Scientist: How does a nanobody grip a helix bearing both greasy and polar side chains, while also satisfying the backbone of a neighbouring strand? The target is a PID domain-containing protein from Rhabditida.

The target sequence is: MVLPLCRCRVLYIGSSVPTITKDGLQGIQQPLRERYPVEDTPETRGIDSWLSVWSNGILLEYIEGDKKSETAFFPINTLHYCAAVRYVNVTGYAVEGGGERFLPLDSPFANIPDSPHPPIFAAIMRRTTGVKVLECHGFICTNNKAANALVRCCFHAYADSIYLKMDEKVPGLKAIKEGSTGERSPASPQSEENNSVEGDDHVDRAPKGQCEQEK

The starting nanobody is: QVQLVESGGGLVQPGGSLRLSCAASGFAASGLRALIMGWFRQAPGQGLEAVAAIIVIGGSTYYADSVKGRFTISRDNSKNTLYLQMNSLRAEDTAVYYCAAIAVPIENIRKRSDYWGQGTLVTVSS

Here is the predicted structure of the unmutated complex.
């Protein structure tokens, strides 16, 4: 039995290219502002999906419709940044002129009681087909625990990918890679890991994740 | 600013035990997140050999086949200290042992930095 690091039910709100800056928390602001339906309920504007994190990347499986071919896979080596954030409507807090409106969930301003805004997992990833620009993807999560788990699992998977490449950077490490029997998380069956940036999006799977969501 | 300082090396008889420590500092102050920490060793006249590694987030551990079952890597998150418990030591474990870390900036995980300690000598002999 093969399990992902985590699997969460999410509403996928699409992606946008960062046009002002591509770095970190500031890099997700304009893309999320373009995709997040502040005035509409998030449940009616996103695509109901499963999002899972594997040792080799992130798998998005659309639930709407009945087509198994409707998946997307994002290799972990394309990940540049990810965060768990929430839209914050704070008057006088750089909101009126633009500025950071999606704050990390560990910010006290992101956890004001009775906020109508759900937590969002955001990820900046390089496109693997066509023009290889960075895109910020947004995923509305049910709760803070799910969004935080997605971030933790992405860092875990990214660290695994670095571990597998260590013999290329430090002399003498080839032996640990060839002789290692470590407790690594299983790779997604939908992806081939190579030096090419052309992704493979055509793999079926039905994993059970470590996190659950309610609509 | 980032420092890794090993301690605990020394002379030990075959079959004995040693515990190595690696005190890590400066990552948070430098805007860095440590992803992987590990132990490497270099015996006289030989290349660098990876011994054990731990994924900081999640805690997954990895061991070279030559030490599996005898060595245990662990980390104390509250003290930011990495340990290597070495049991059932053999003469072929004699080496300089190095603590290492791979870290990334919080804002851009693509800008990896590698850090190494100065090493601590372990000698296993009668």
């Amino acid at each position: 039995m093969v399990l992902p690091l985590c699997r969460c039910r999410v509403l996928y709100i699409g992606s946008s290219v960062p046009t002002i800056t591509k770095d970190g928390l500031q890099g997700i602001q304009q893309p999320l502002r373009e995709r997040y339906p502040v005035e509409d309920t998030p449940e009616t504007r996103g695509i109901d999906s499963w999002l899972s994190v594997w040792s080799n990347g992130i798998l998005l499986e659309y639930i709407e419709g009945d087509k198994k071919s409707e998946t997307a896979f994002f290799p972990i080596n394309t990940l540049h940044y990810c965060a768990a954030v929430r839209y914050v409507n704070v008057t006088g807090y750089a909101v009126e002129g633009g500025g950071e409106r999606f704050l990390p969930l560990d910010s006290p301003f992101a956890n004001i009681p009775d906020s109508p805004h759900p937590p969002i997992f955001a990820a900046i990833m390089r496109r693997t087909t066509g023009v290889k620009v960075l895109e910020c993807h947004g995923f509305i999560c049910t709760n803070n625990k799910a969004a935080n788990a997605l971030v933790r699992c992405c860092f875990h998977a990214y660290a695994d990918s670095i571990y597998l490449k260590m013999d290329e950077k430090v002399p003498g490490l080839k032996a640990i890679k060839e002789g290692s029997t470590g407790e690594r998380s299983p790779a997604s069956p939908q992806s081939e890991e190579n030096n090419s940036v052309e992704g493979d999006d055509h793999v079926d799977r039905a994993p059970k994740g470590q996190c659950e969501q309610e609509k | 600013q980032v420092q890794l300082v090993e301690s605990g090396g020394g002379l030990v008889q075959p079959g004995g035990s040693l515990r190595l420590s690696c005190a890590a500092s400066g990552f948070a102050a430098s805007g860095l997140r440590a992803l992987i920490m590990g132990w490497f060793r270099q015996a006289p006249g030989q290349g660098l050999e990876a011994v054990a590694a731990i994924i900081v987030i999640g805690g997954s551990t990895y061991y070279a086949d030559s030490v599996k079952g005898r060595f245990t890597i662990s980390r104390d998150n509250s003290k930011n200290t990495l340990y290597l418990q070495m049991n059932s030591l053999r003469a072929e474990d004699t080496a300089v042992y190095y603590c290492a870390a791979i870290a990334v900036p919080i804002e851009n995980i693509r800008k990896r930095s590698d850090y190494w300690g100065q090493g601590t000598l372990v000698t296993v002999s009668s």

Colleague: Every structure and outcome here is a prediction, and no binding has been measured. Numbering runs sequentially along each chain, without an antibody scheme. At the start, the binder's CDR1 and CDR2 loops meet the target helix around F155 to Y163, while CDR3 reaches target G24 and the strand at H80. This is our first working design.

Scientist: Would it bind better or worse after E107→L/I109→G/R110→W?

Colleague: Far worse, in the prediction. Originally, binder E107 and I109 make backbone hydrogen bonds with target G24 and H80, and R110 bonds to the backbone of target N77. Glycine removes a side chain nestled among target L79, F155 and Y158, a plausible cost, but the variant cannot be placed reliably and no swap is isolated.

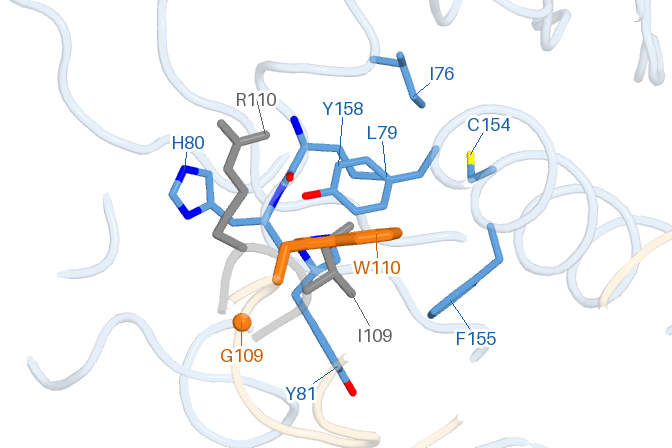
R110→W and I109→G on the earlier pose, old side chains gray and new orange, with target residues including L79, H80 and Y158 in blue. Here and below, any dashes link polar atoms that lie close in one sampled model; the text counts only contacts that most of the models share.

Scientist: Is binding diminished in the I55→R/I109→L variant?

Colleague: Yes, predicted binding falls sharply. Binder I55 only grazes target H156, A159 and D160, and arginine puts a long, charged chain there. Leucine keeps 109 hydrophobic but moves its branch. With no dependable pose, this pair alone cannot show which matters.

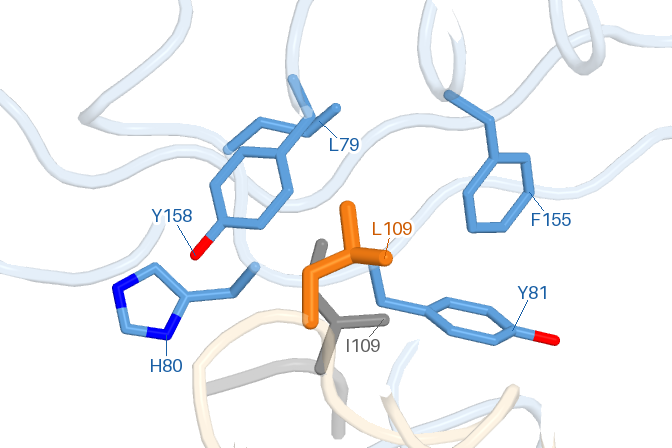
I109→L among target L79, H80, Y81, F155 and Y158.

Scientist: Is binding preserved with E107→Q/N108→S/R110→G?

Colleague: No, it is predicted to be greatly reduced. Binder N108 merely brushes target D23 and H80, whereas E107 bonds to the backbone of target L25 and R110 rests against target H80. Losing the arginine side chain and adding flexibility may unsettle CDR3, though the new arrangement is uncertain.

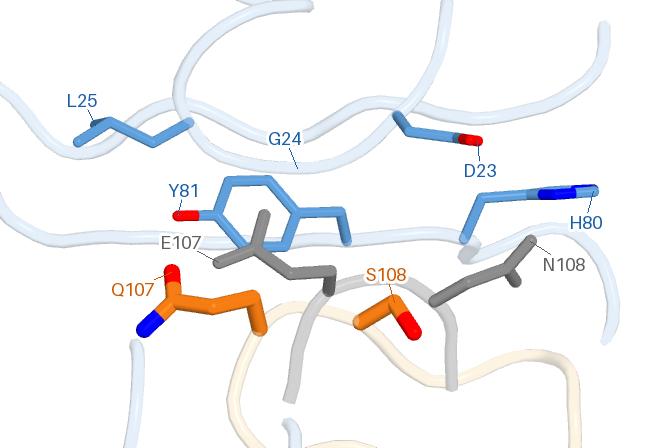
E107→Q and N108→S on the earlier pose, near target D23, G24, L25 and H80.

Scientist: With I36→F, is binding tightened or loosened?

Colleague: Much loosened, by the look of the prediction. In CDR1, I36 fits against A159, I162 and Y163 on the target helix. Phenylalanine is also hydrophobic, but its rigid ring may fit poorly in this setting. No trustworthy pose is available to confirm that.

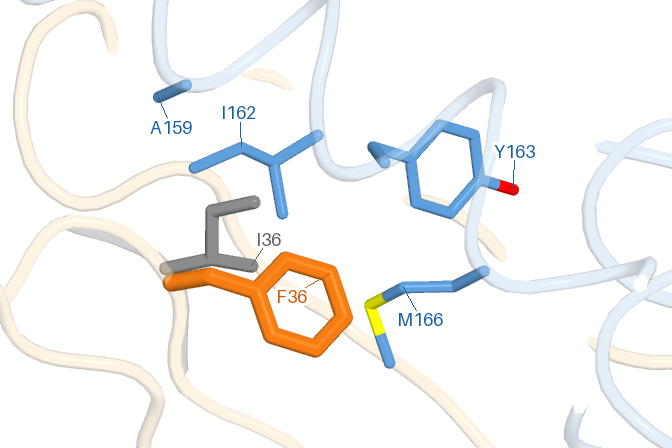
I36→F beside target A159, I162 and Y163.

Scientist: Would it bind better or worse after L35→Y/I36→A/N108→P?

Colleague: Far worse, as modelled. Binder L35 and I36 together cover target Y158, A159, I162 and Y163. Enlarging one and shrinking the other could spoil that fit, while proline could constrain CDR3. The variant's placement is unresolved, so these remain guesses.

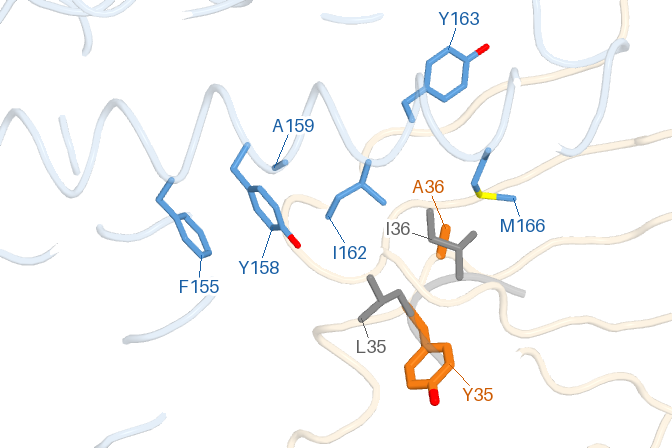
L35→Y and I36→A near target Y158, A159, I162 and Y163.

Scientist: Is binding diminished in the I36→Y/I55→K variant?

Colleague: No, it is predicted to be about the same. The pose shifts, and Y36 lies against target A159 and Y163, hydrogen bonding to the A159 backbone. K55 turns a glancing contact into a hydrogen bond with target H156 and a salt bridge with D160. So a ring can fit at 36, at least in this combination. With no clear gain, the start remains the working design.

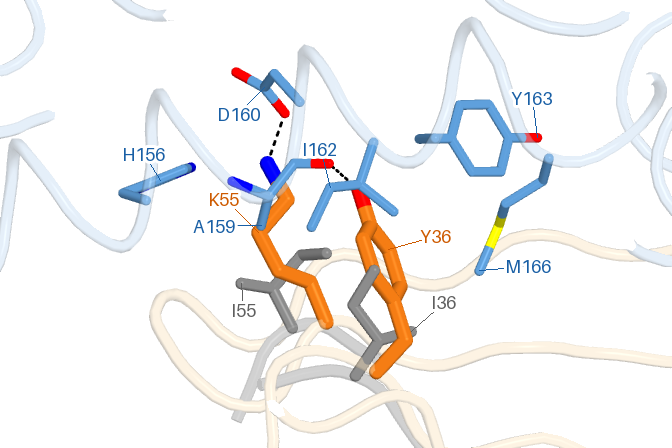
I36→Y and I55→K with target H156, A159, D160 and Y163.

Scientist: Is binding preserved with R33→W/T61→N/Y62→I?

Colleague: No, predicted binding is reduced. W33 keeps the contact with target F155, and N61 loses a faint one. I62 still meets target Y163 but cannot make tyrosine's hydrogen bond to D160. The binder shifts, and its E107 loses the bond to target L25. Those losses may outweigh new packing against target I176 and D160.

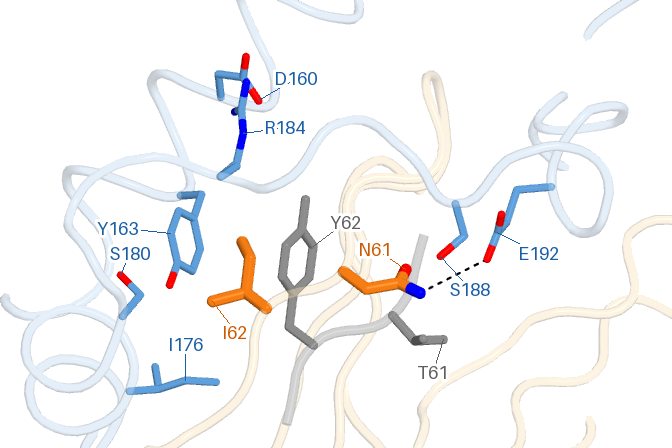
Y62→I and T61→N near target D160, Y163, I176 and R184.

Scientist: With T61→V/R110→N, is binding tightened or loosened?

Colleague: Loosened, according to the prediction. Binder T61 only skims target G182 and E183, while R110 engages target N77 and H80. Asparagine may be too short to replace it, but the pose is uncertain and valine could contribute.

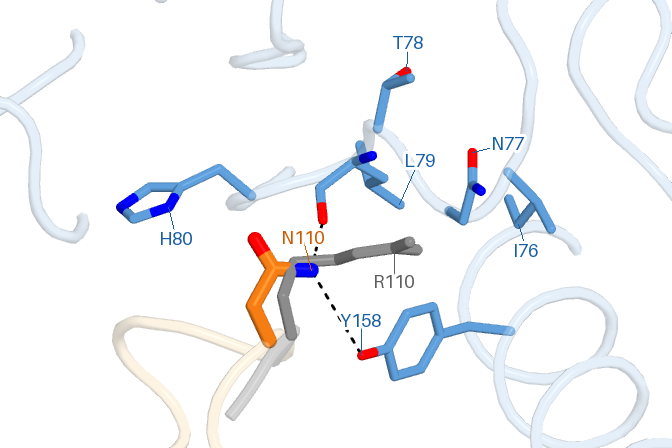
R110→N near target N77, H80 and Y158.

Scientist: Would it bind better or worse after I55→N?

Colleague: Better, as predicted. Where isoleucine hardly engages the helix, N55 hydrogen bonds to target D160 and the backbone of H156. Binder I57 also gains a backbone bond to target R152. A small amide seems well matched to this polar patch, and N55 joins the working design.

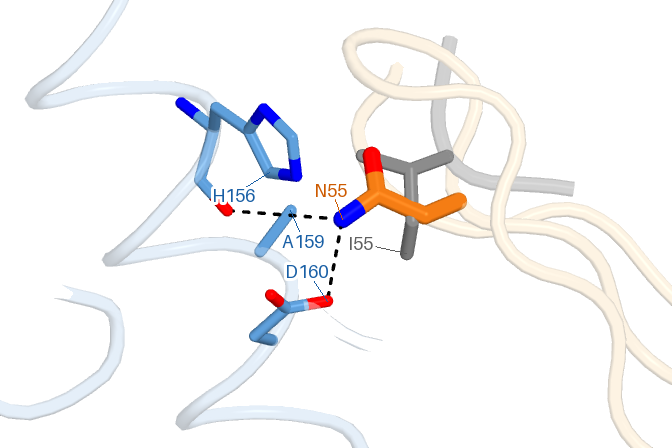
I55→N beside target H156, A159 and D160.

Scientist: Is binding diminished in the N55→D variant?

Colleague: Yes, severely, in the prediction. Aspartate has nearly the same shape, but it lacks the amide's ability to donate hydrogen bonds and brings negative charge toward target D160. Lost bonds and repulsion are likely reasons, although no reliable pose emerges.

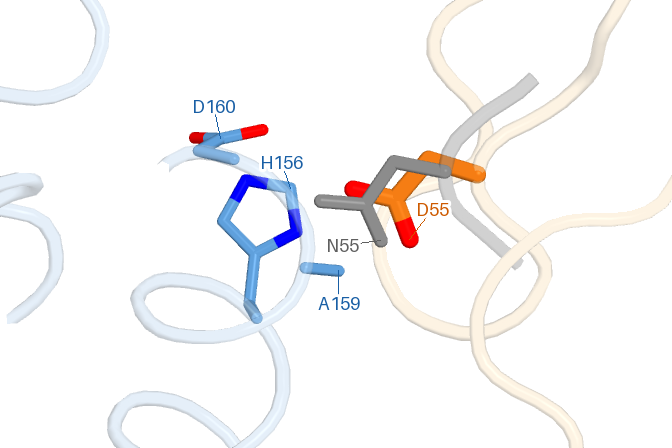
N55→D beside target H156, A159 and D160.

Scientist: Is binding preserved with L35→F/Y62→L/N108→S?

Colleague: No, it is expected to be much weaker. In a shifted pose, F35 adds contact with target F155, and S108 stays peripheral. L62 retains target Y163 but loses R184 and the bond to D160. That may contribute, though the contacts hardly explain so large a drop.

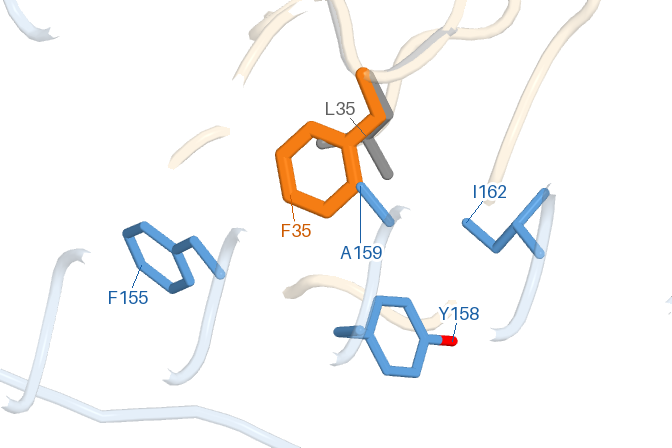
L35→F, with the old binder laid onto the new pose, near target F155, Y158 and A159.

Scientist: With R33→I/S60→T/I109→L, is binding tightened or loosened?

Colleague: Tightened, by the look of the model. I33 still leans on target F155, while T60 gives up serine's bond to the target E183 backbone. L109 keeps its predecessor's contacts and backbone bonds, and also reaches target Y81. Better hydrophobic fit is plausible, but no single swap can claim the gain. All three enter the working design.

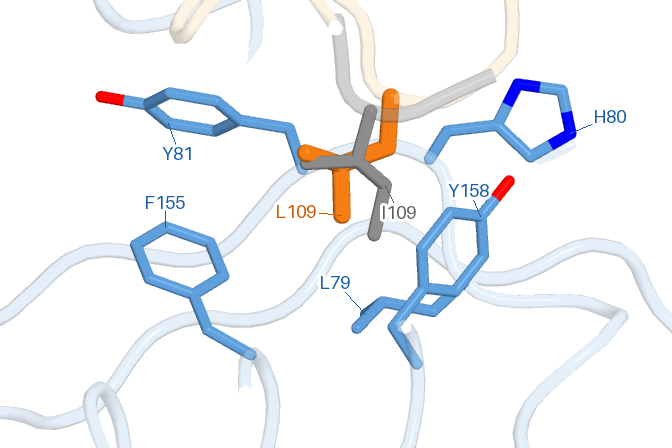
I109→L surrounded by target L79, H80, Y81, F155 and Y158.

Scientist: Would it bind better or worse after R112→I/S113→H?

Colleague: Better, the prediction says. In CDR3, R112 by now only grazes target I162, whereas I112 settles against I162 and K169, perhaps also easing repulsion from that lysine. Neither residue at 113 makes lasting contact. The pose shifts, bringing binder I102 and D114 against target V170, and framework F40 replaces A50 against target L173. Both swaps are kept.

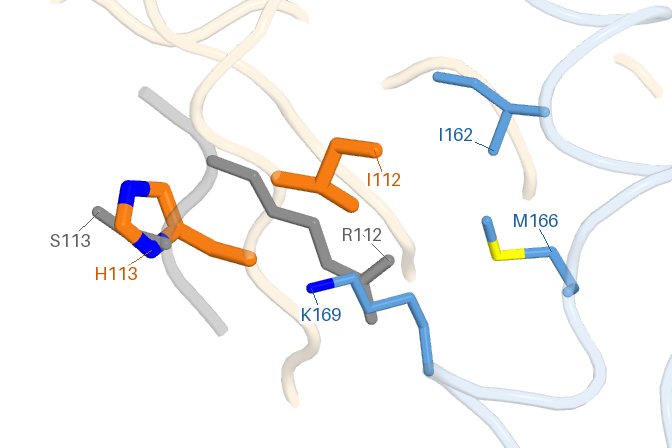
R112→I and S113→H with target I162, M166 and K169.

Scientist: Is binding diminished in the G58→T/Y62→G/R110→W variant?

Colleague: Yes, predicted binding is greatly diminished. Threonine adds bulk near target H156, and glycine removes the ring resting on target Y163. Tryptophan is unlikely to reproduce the bonds from binder R110, which now reach both target N77 and Y158. The variant has no convincing placement, leaving the cause open.

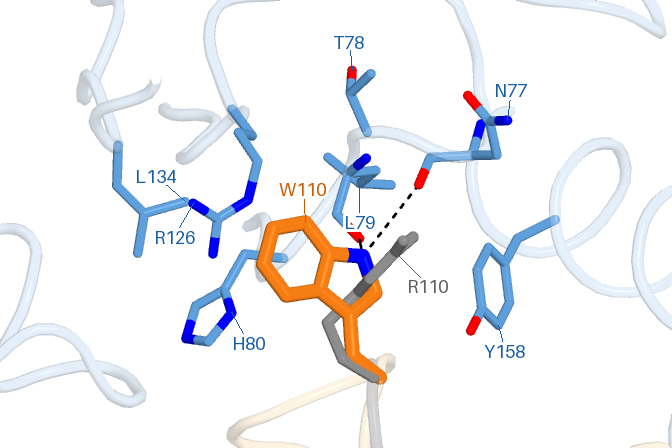
R110→W near target N77, H80 and Y158.

Scientist: Is binding preserved with I102→L?

Colleague: No, it drops steeply in the prediction. In CDR3, I102 touches target I162, M166 and V170, but leucine retains only M166. The binder shifts, its R110 loses the bond to target Y158, and its D114 leaves target V170. Isoleucine's branching apparently helps seat the loop.

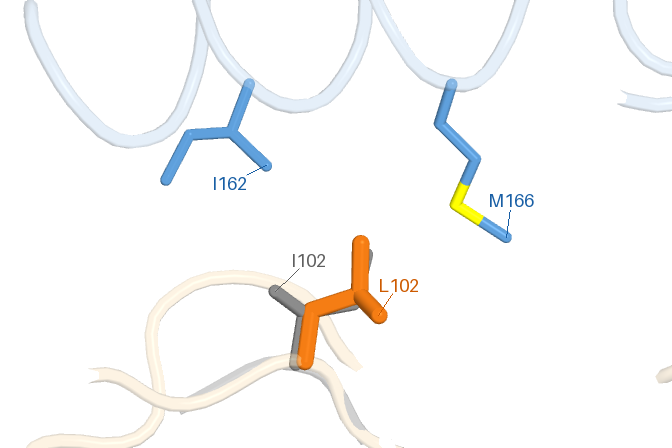
I102→L, with the old binder laid onto the new pose, beside target I162 and M166.

Scientist: With T60→S/R110→P, is binding tightened or loosened?

Colleague: Loosened, as modelled. Either residue at 60 just brushes target H156 and E183. P110 still touches target H80 in a shifted pose, but the bonds to target N77 and Y158 are gone, which seems the likelier cost.

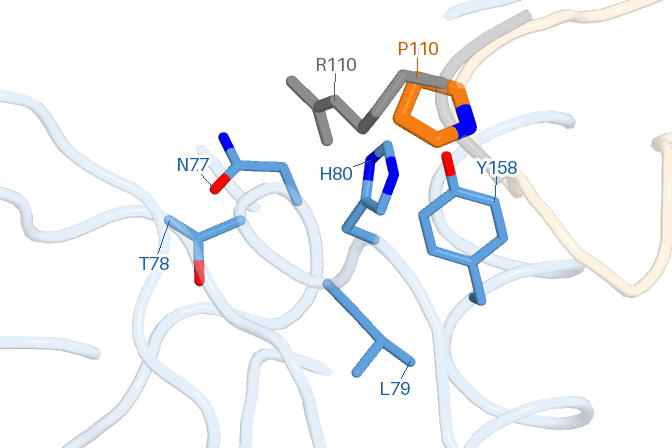
R110→P near target N77, H80 and Y158.

Scientist: Would it bind better or worse after N55→R/T60→S/R110→P?

Colleague: Far worse than the working design, by prediction, and with no dependable pose. Beyond the previous pair of swaps, this replaces the amide bonded to target H156 and D160. The larger drop suggests that arginine suits 55 poorly, despite a charge complementary to D160.

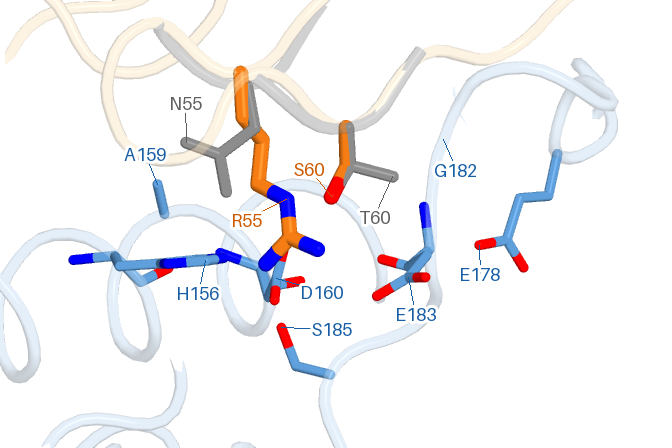
N55→R and T60→S on the earlier pose, near target H156, D160 and E183.

Scientist: Which design comes out best overall?

Colleague: The one carrying R33→I/I55→N/S60→T/I109→L/R112→I/S113→H. It is predicted to bind far better than the start, with a confidently modelled interface.

Its sequence is: QVQLVESGGGLVQPGGSLRLSCAASGFAASGLIALIMGWFRQAPGQGLEAVAAINVIGGTTYYADSVKGRFTISRDNSKNTLYLQMNSLRAEDTAVYYCAAIAVPIENLRKIHDYWGQGTLVTVSS

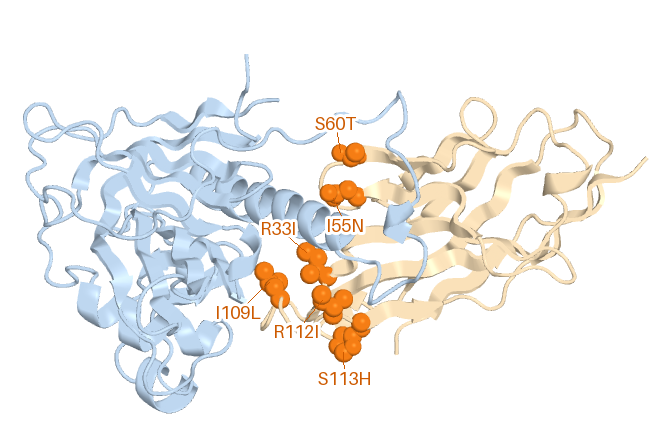
The final complex, with the target pale blue, the binder pale orange and side chains that differ from the start as orange spheres.

Scientist: So what does this target want from a binder?

Colleague: The predictions favor aliphatic side chains along the target helix from F155 to V170, supplied by binder I33, L35, I36, I102 and I112, with Y62 against target Y163. Shape matters as well as greasiness, since leucine at 102 and phenylalanine at 36 each fare badly alone. At the polar patch of target H156 and D160, they favor a compact, neutral hydrogen bond donor, N55. Aspartate and arginine are best avoided there, although lysine is tolerated alongside Y36.

In CDR3, they favor backbone bonds from E107 and L109 to target G24 and H80, with the leucine tucked between strand and helix and R110 reaching target N77 and Y158. Every variant replacing binder E107, R110 or Y62 is predicted to bind worse, though always with other swaps present, so keeping them is the cautious choice.